The target, an excisionase-family DNA binding domain-containing protein from Pseudomonas abietaniphila: MSQPQPVTPLALGIDDAATAIGVARSALYAIVARGEIESFKLGKRRLILVKNLDAYINRVAKEGAR

The starting antibody Fv, with each chain numbered sequentially: VH: QVQLQESGPGLVKPSETLSLTCTVSGGSISSSRVSWGWIRQPPGKGLEWIGSIVPSAYAIYNPSLKSRVTISVDTSKNQFSLKMNSMTAADTAVYYCARQGGVYDDDDDDSSQQRFDYWGQGTLVTVSS VL: QSALTQPPSVSGAPGQRVAISCTGSSAKIGAGDPVHWYQQLPRTAPKLLIYGNNKRASGVPDRFSGSQSGTSASLVITGLQPEDEADYFCQSYVFRPILNVFGTGTKVTVL

Co-folded model of the target and the binder:
Amino acid sequence: MSQPQPVTPLALGIDDAATAIGVARSALYAIVARGEIESFKLGKRRLILVKNLDAYINRVAKEGAR
Amino acid sequence: QVQLQESGPGLVKPSETLSLTCTVSGGSISSSRVSWGWIRQPPGKGLEWIGSIVPSAYAIYNPSLKSRVTISVDTSKNQFSLKMNSMTAADTAVYYCARQGGVYDDDDDDSSQQRFDYWGQGTLVTVSS
Amino acid sequence: QSALTQPPSVSGAPGQRVAISCTGSSAKIGAGDPVHWYQQLPRTAPKLLIYGNNKRASGVPDRFSGSQSGTSASLVITGLQPEDEADYFCQSYVFRPILNVFGTGTKVTVL
């Protein structure tokens, strides 16, 4: 079996992150503002690390499983 | 108008890996506020979402399939792809690619969220010796 | 896994009204999650029919309508036509966990 060869980014822009989790851009900014997902700036762009988005998704999944 | 077309082998041996590609035409895979999904339908049965990917290559998967599925995107070819490992007879299905709509900032009506508005014609994948 | 429950089949004569229910196993529909509907004609891909509970996709006749009330959603076809004979699927998006869930499907038969 060959190993998977995924091409996964290290970080996303806000628009793609919002689209991926199915929320409006303004809702994602609110999530970030509350500190529920960490973000950072690279130049003028605000980005979210994939690992932080993954962690958020896992948290909300555990909350919904209850 | 946007059109999607699946391509790949129609026959896969048990335990092997399925590899499918979806080619998008009439629009850009990098379109704002959309994602690109894979859905399957076993013959005579219902639809199951496999996963979706945004243009920057971040993918979300159905938790029931996540351990053996990888979705990828090649924006330069206007394509996205599905790999599914460890195929069994239960994976025999028609596989569809589709465009999935996002949520817009000035749309207070969340009711449009995550609809599949354009579909490919589907490709039958049979898992058999 | 999780699925939205639909009746396996409904039937009606031409010109009659049929209704298809879509009910969540966890009652998530009643919490405001939107429902979309797809028509799948024989040997074809699904096609978006209704989105956001009650909005018709482009080109869909007004004899198709959707609604959401309580813990279920409904697709109604009035003035039933022979070409409406198809499978119909509902779909909802769940945020916790993030998941696209399809209904079990309903075959509409025109008598």

The site was largely helical. On the target, a stretch from Asp15 to Ile21 led into a loop at Gly22 to Ala24, while Leu12, Val50, Leu53 and Ile57 offered a hydrophobic patch beside Asp54. Further along lay Tyr56, Val60 and Glu63. Antibody residues here carry the label heavy or light, and all others belong to the target. The structures were modeled, so every effect on binding should be read as a prediction.

The first mutant changed heavy serine 35 to lysine, heavy valine 54 to isoleucine and light tyrosine 93 to phenylalanine, and it was predicted to boost binding. In CDR-H1, heavy Ser35 had only grazed Thr19, whereas lysine lay against Thr19 and Ala20 and hydrogen bonded to the Ala20 backbone. In CDR-H2, heavy Ile54 kept valine's contacts with Asp16, Thr19 and Ala20, and its extra carbon reached Leu12. Light Phe93, in CDR-L3, stayed on Gly22 but lost the hydroxyl's bond to the Ile21 backbone. The added packing plausibly outweighed this and other losses, and all three substitutions passed into the new incumbent, the best design so far.

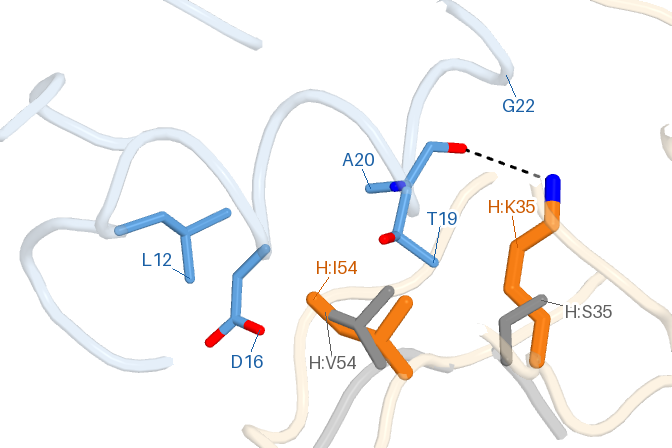
Heavy valine 54 to isoleucine and serine 35 to lysine near Leu12, Thr19 and Ala20, with old side chains gray, new ones orange and target residues blue. In every panel, a dashed line is a polar contact in that particular model; the text follows the consensus of the predictions, so the two can differ.

Next came heavy isoleucine 54 to valine, heavy tyrosine 58 to phenylalanine and light phenylalanine 93 to leucine. This was a far poorer predicted binder, with no reliable placement on the target. Heavy Tyr58 had filled the hydrophobic patch while hydrogen bonding to Asp54, a bond phenylalanine cannot make. Valine had docked in the starting design, which pointed suspicion toward the missing hydroxyl or the loss of the light-chain ring over Gly22. The incumbent stayed.

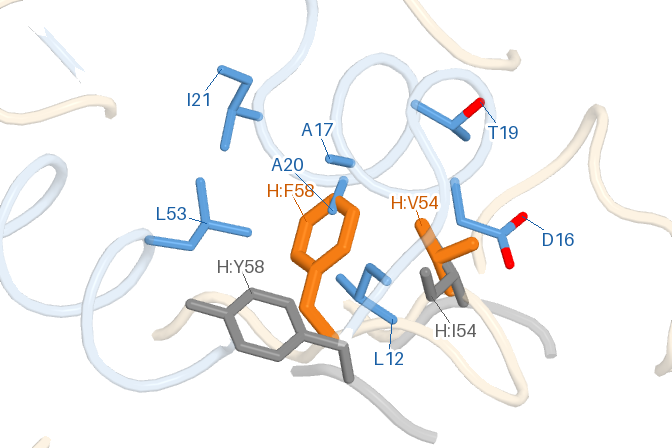
Heavy tyrosine 58 to phenylalanine and isoleucine 54 to valine, overlaid on the earlier pose near Leu12, Ala20 and Leu53.

The third mutant combined heavy alanine 57 to glycine, aspartate 109 to serine, serine 111 to tyrosine and arginine 115 to lysine, a set predicted to be beneficial. Heavy Ala57 had brushed Val7, Thr8 and Pro9, and glycine only skimmed Thr8 and Pro9. The other positions, all in CDR-H3, made no lasting contact before or after. Nearby, heavy Gln114 settled against Gly22, while heavy Ser56 lost a hydrogen bond to Asp16. The contacts did not explain the gain, but all four substitutions were carried forward.

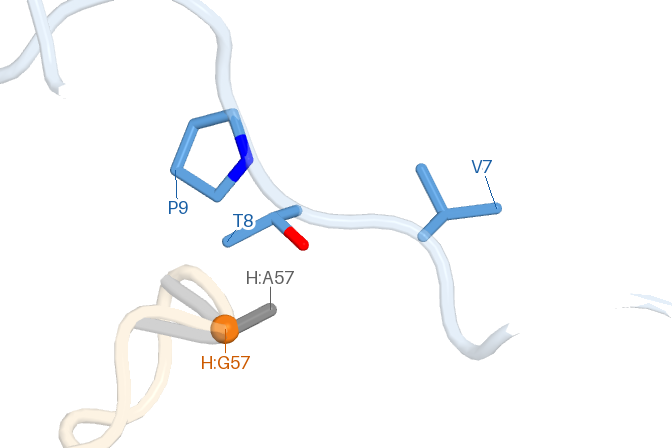
Heavy alanine 57 to glycine beside Val7, Thr8 and Pro9.

Changing heavy arginine 33 to lysine and heavy tyrosine 58 to tryptophan was predicted to be severely damaging, and the model found no convincing complex. Heavy Arg33 had merely skirted Thr19, so the likelier cause was the bulkier ring, which may have fitted poorly among Leu12, Val50 and Leu53 and had no hydroxyl for Asp54.

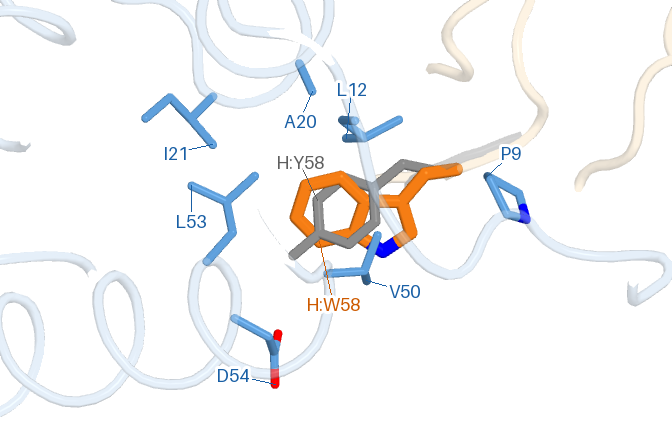
Heavy tyrosine 58 to tryptophan among Leu12, Val50, Leu53 and Asp54.

The fifth mutant carried heavy lysine 35 to tryptophan, heavy aspartate 108 to methionine and light phenylalanine 95 to glutamate. It was expected to be a much weaker binder, and its position became uncertain. In the incumbent, heavy Lys35 had bonded to the backbone of Thr19 and Ala20, heavy Asp108 had bonded to Ser26, and light Phe95 had rested on Ile21, Val23 and Tyr56. Putting a charge on that nonpolar surface was probably costly, though either of the other substitutions could have contributed.

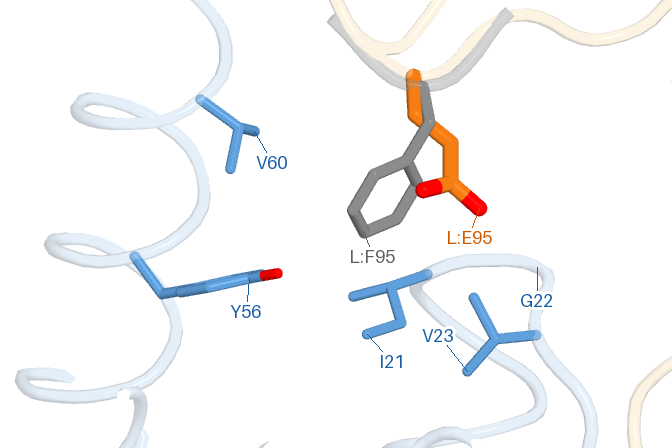
Light phenylalanine 95 to glutamate, superimposed on the earlier pose by Ile21, Val23 and Tyr56.

Heavy isoleucine 54 to alanine, together with light arginine 96 to proline, was predicted to diminish binding sharply. No dependable pose remained. Alanine was presumably too short to cover Leu12, Thr19 and Ala20 as isoleucine had. Light Arg96 had lain along Val60 and formed a salt bridge with Glu63, whereas proline has no charge and constrains the backbone.

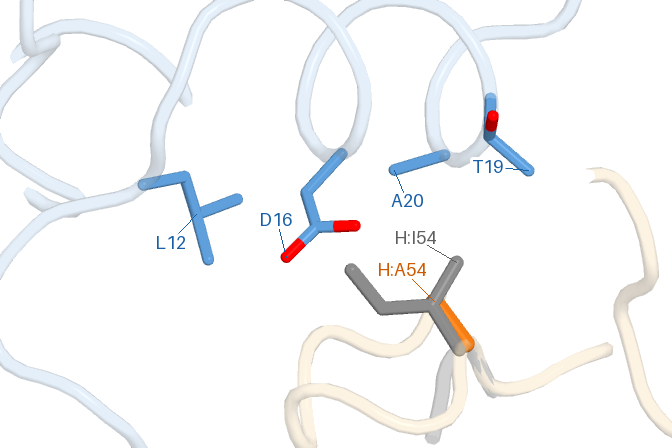
Heavy isoleucine 54 to alanine, placed on the earlier pose near Leu12, Asp16, Thr19 and Ala20.

The seventh mutant took heavy arginine 33 to proline, heavy isoleucine 54 to methionine and light arginine 96 to lysine. The combination was predicted to be strongly deleterious and could not be docked with confidence. Methionine kept the hydrophobicity and lysine the charge, so the shapes of the original side chains may have mattered against Leu12 and Glu63. Equally, proline could have distorted CDR-H1.

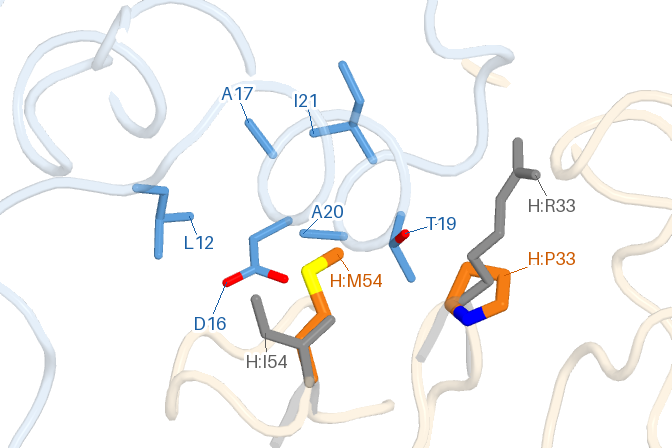
Heavy isoleucine 54 to methionine and arginine 33 to proline, overlaid on the earlier pose near Leu12, Asp16 and Thr19.

With heavy lysine 35 to phenylalanine and heavy tyrosine 58 to valine, the antibody was a much poorer predicted binder, lacking a well-defined pose. Phenylalanine could not donate lysine's hydrogen bonds to the target backbone, and valine offered neither a broad ring for the hydrophobic patch nor a partner for Asp54. Either loss might have sufficed.

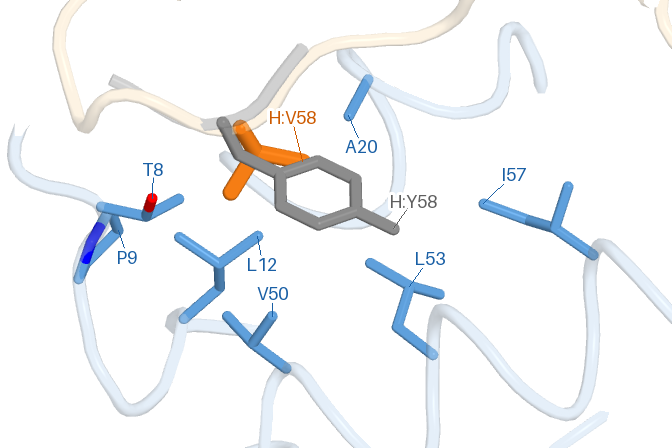
Heavy tyrosine 58 to valine, set on the earlier pose among Leu12, Val50, Leu53 and Ile57.

The ninth mutant paired heavy glycine 57 to tyrosine with light phenylalanine 95 to serine, and it was predicted to be highly damaging. Its placement was unresolved. A large ring may have crowded Thr8 and Pro9, which glycine had only just met, while small, polar serine would have uncovered Ile21, Val23 and Tyr56. The incumbent was still the third mutant.

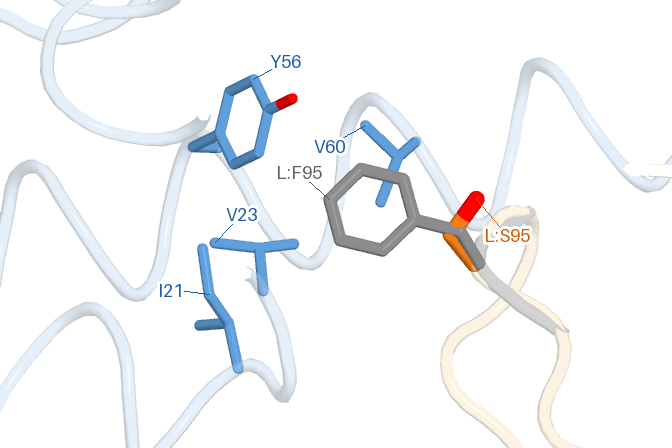
Light phenylalanine 95 to serine, overlaid on the earlier pose beside Ile21, Val23 and Tyr56.

Then came heavy serine 56 to methionine and heavy glycine 101 to valine, giving a mutant expected to be a stronger binder. Serine had sat loosely near Pro9, Leu12 and Asp16, whereas methionine packed against Pro9, whose nonpolar ring suits a flexible hydrophobic partner. Heavy position 101 made no persistent contact as either residue, although valine might have stiffened CDR-H3. Both substitutions entered the new incumbent.

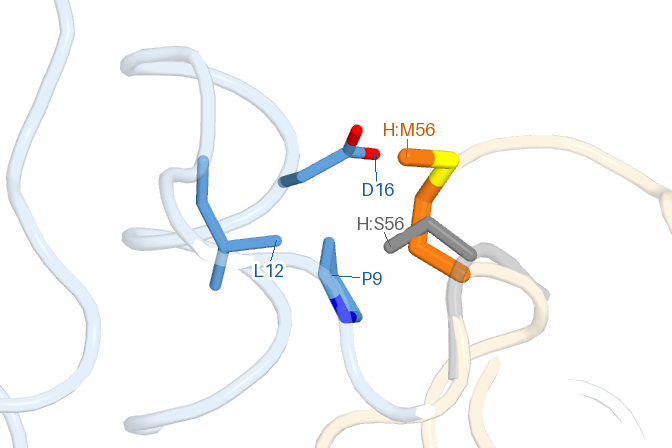
Heavy serine 56 to methionine near Pro9, Leu12 and Asp16.

Substituting heavy arginine 33 to aspartate and heavy isoleucine 60 to threonine was predicted to diminish binding greatly, leaving no trustworthy pose. Arginine had been in marginal contact with Asp15 and Thr19, so a negative charge there might have been repelled. Heavy Ile60 had leaned on Ala20 and Ile57, nonpolar neighbors probably less suited to threonine.

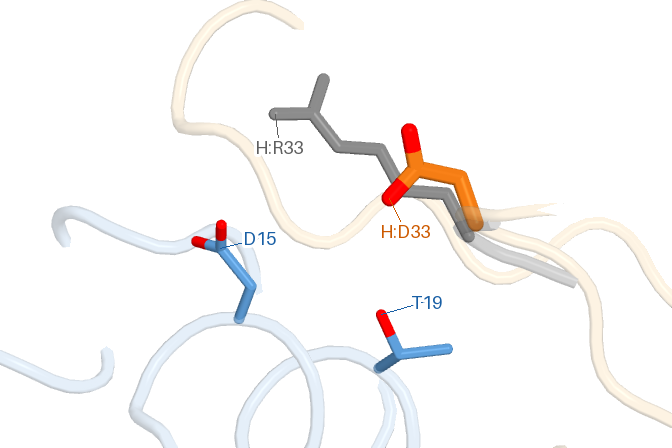
Heavy arginine 33 to aspartate, superimposed on the earlier pose near Asp15 and Thr19.

The twelfth mutant reverted heavy lysine 35 to serine and heavy serine 109 to aspartate, and it was a poorer predicted binder. Serine lost lysine's packing on Thr19 and Ala20 and its bond to the Thr19 backbone. Heavy Met56 also slipped off Pro9, and heavy Ile60 off Ile57. Since heavy position 109 made no steady contact in either form, the lysine was the likelier explanation, though it was not tested alone. Neither reversion was kept.

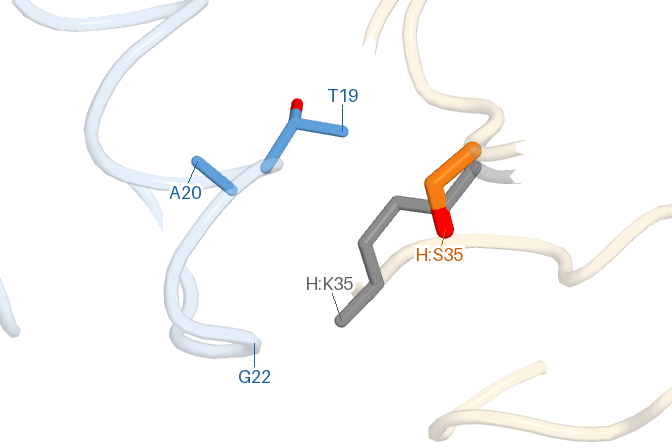
Heavy lysine 35 to serine beside Thr19, Ala20 and Gly22.

Heavy isoleucine 54 to glutamine with light phenylalanine 93 to isoleucine was expected to yield a far weaker binder, and no clear binding mode emerged. Glutamine would have brought a polar amide against Leu12 and Ala20. The branched light-chain replacement may have covered Gly22 less well than a flat ring, which can lie close to a residue with no side chain.

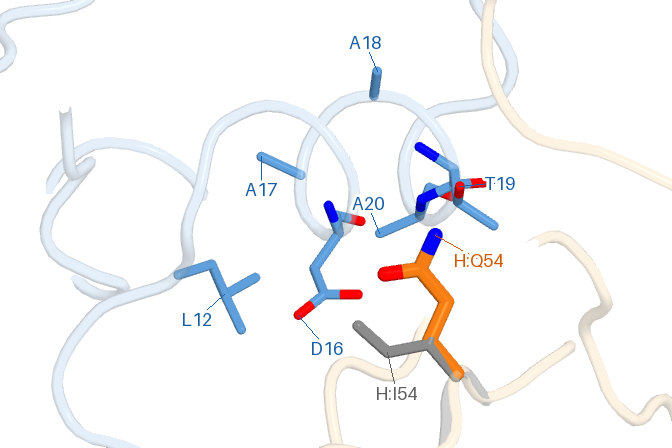
Heavy isoleucine 54 to glutamine, placed on the earlier pose near Leu12, Asp16, Thr19 and Ala20.

Another mutant changed heavy isoleucine 54 to threonine and heavy methionine 56 to lysine, which was predicted to be very deleterious. The model could not settle on a pose. Threonine kept isoleucine's branching but was shorter and more polar, and lysine put a charge where methionine had met Pro9. Both probably weakened the nonpolar face of CDR-H2.

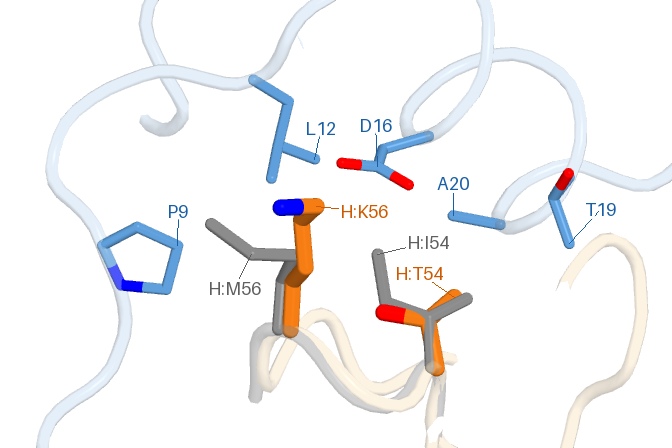
Heavy isoleucine 54 to threonine and methionine 56 to lysine, overlaid on the earlier pose near Pro9, Leu12 and Asp16.

Heavy methionine 56 to tryptophan and light phenylalanine 95 to methionine together produced a far poorer predicted binder. Tryptophan left Pro9 to pack on and hydrogen bond with Asp16, while light Met95 kept Val23 and Tyr56 but lost Ile21. The new bond apparently did not repay the lost hydrophobic contacts, although these shifts seemed modest for so large a decline.

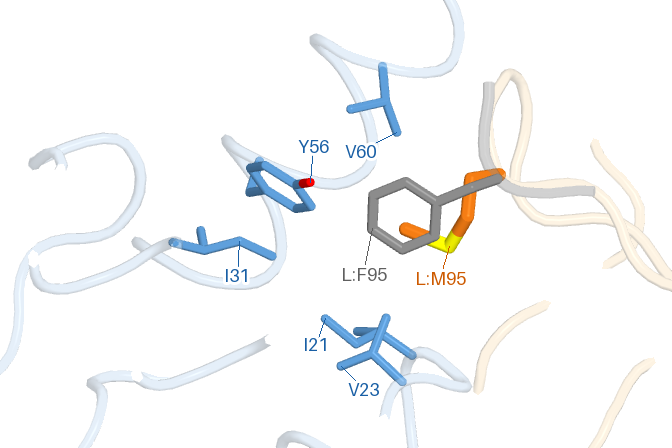
Light phenylalanine 95 to methionine near Ile21, Val23 and Tyr56.

The best design overall was therefore the tenth mutant, a far better predicted binder than the starting antibody, with a confidently modeled interface. It carried heavy Lys35, Ile54, Met56, Gly57, Val101, Ser109, Tyr111 and Lys115, along with light Phe93.

Its sequence: VH: QVQLQESGPGLVKPSETLSLTCTVSGGSISSSRVKWGWIRQPPGKGLEWIGSIIPMGYAIYNPSLKSRVTISVDTSKNQFSLKMNSMTAADTAVYYCARQVGVYDDDDSDYSQQKFDYWGQGTLVTVSS VL: QSALTQPPSVSGAPGQRVAISCTGSSAKIGAGDPVHWYQQLPRTAPKLLIYGNNKRASGVPDRFSGSQSGTSASLVITGLQPEDEADYFCQSFVFRPILNVFGTGTKVTVL

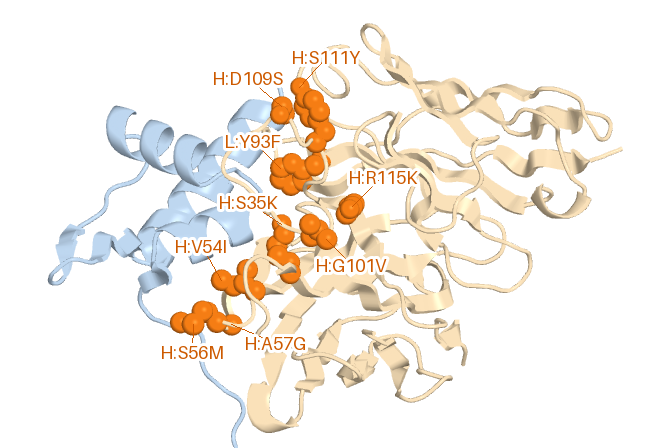
The whole final complex, with the target pale blue, the antibody pale orange and side chains that differ from the start as orange spheres.

So what did this target want? Every mutant combined substitutions, which left each preference an inference. In the heavy chain, the predictions favored tyrosine at 58 to fill the hydrophobic patch and bond to Asp54, flanked by branched hydrophobic isoleucines at 54 and 60. They favored lysine at 35 to reach the backbone around Thr19, methionine at 56 against Pro9, and a small residue at 57, where glycine's backbone bonded to Thr8 in the best design.

In the light chain, they favored aromatic rings at 93 over Gly22 and at 95 against Ile21, Val23 and Tyr56, with arginine at 96 facing Glu63. The unaltered light Pro97 and Ile98 extended that packing. The predictions argued against shrinking these nonpolar contacts or making them polar, against bulky rings at heavy 35, 56 and 57, and against assuming that a similar side chain could stand in for heavy Tyr58 or Ile54.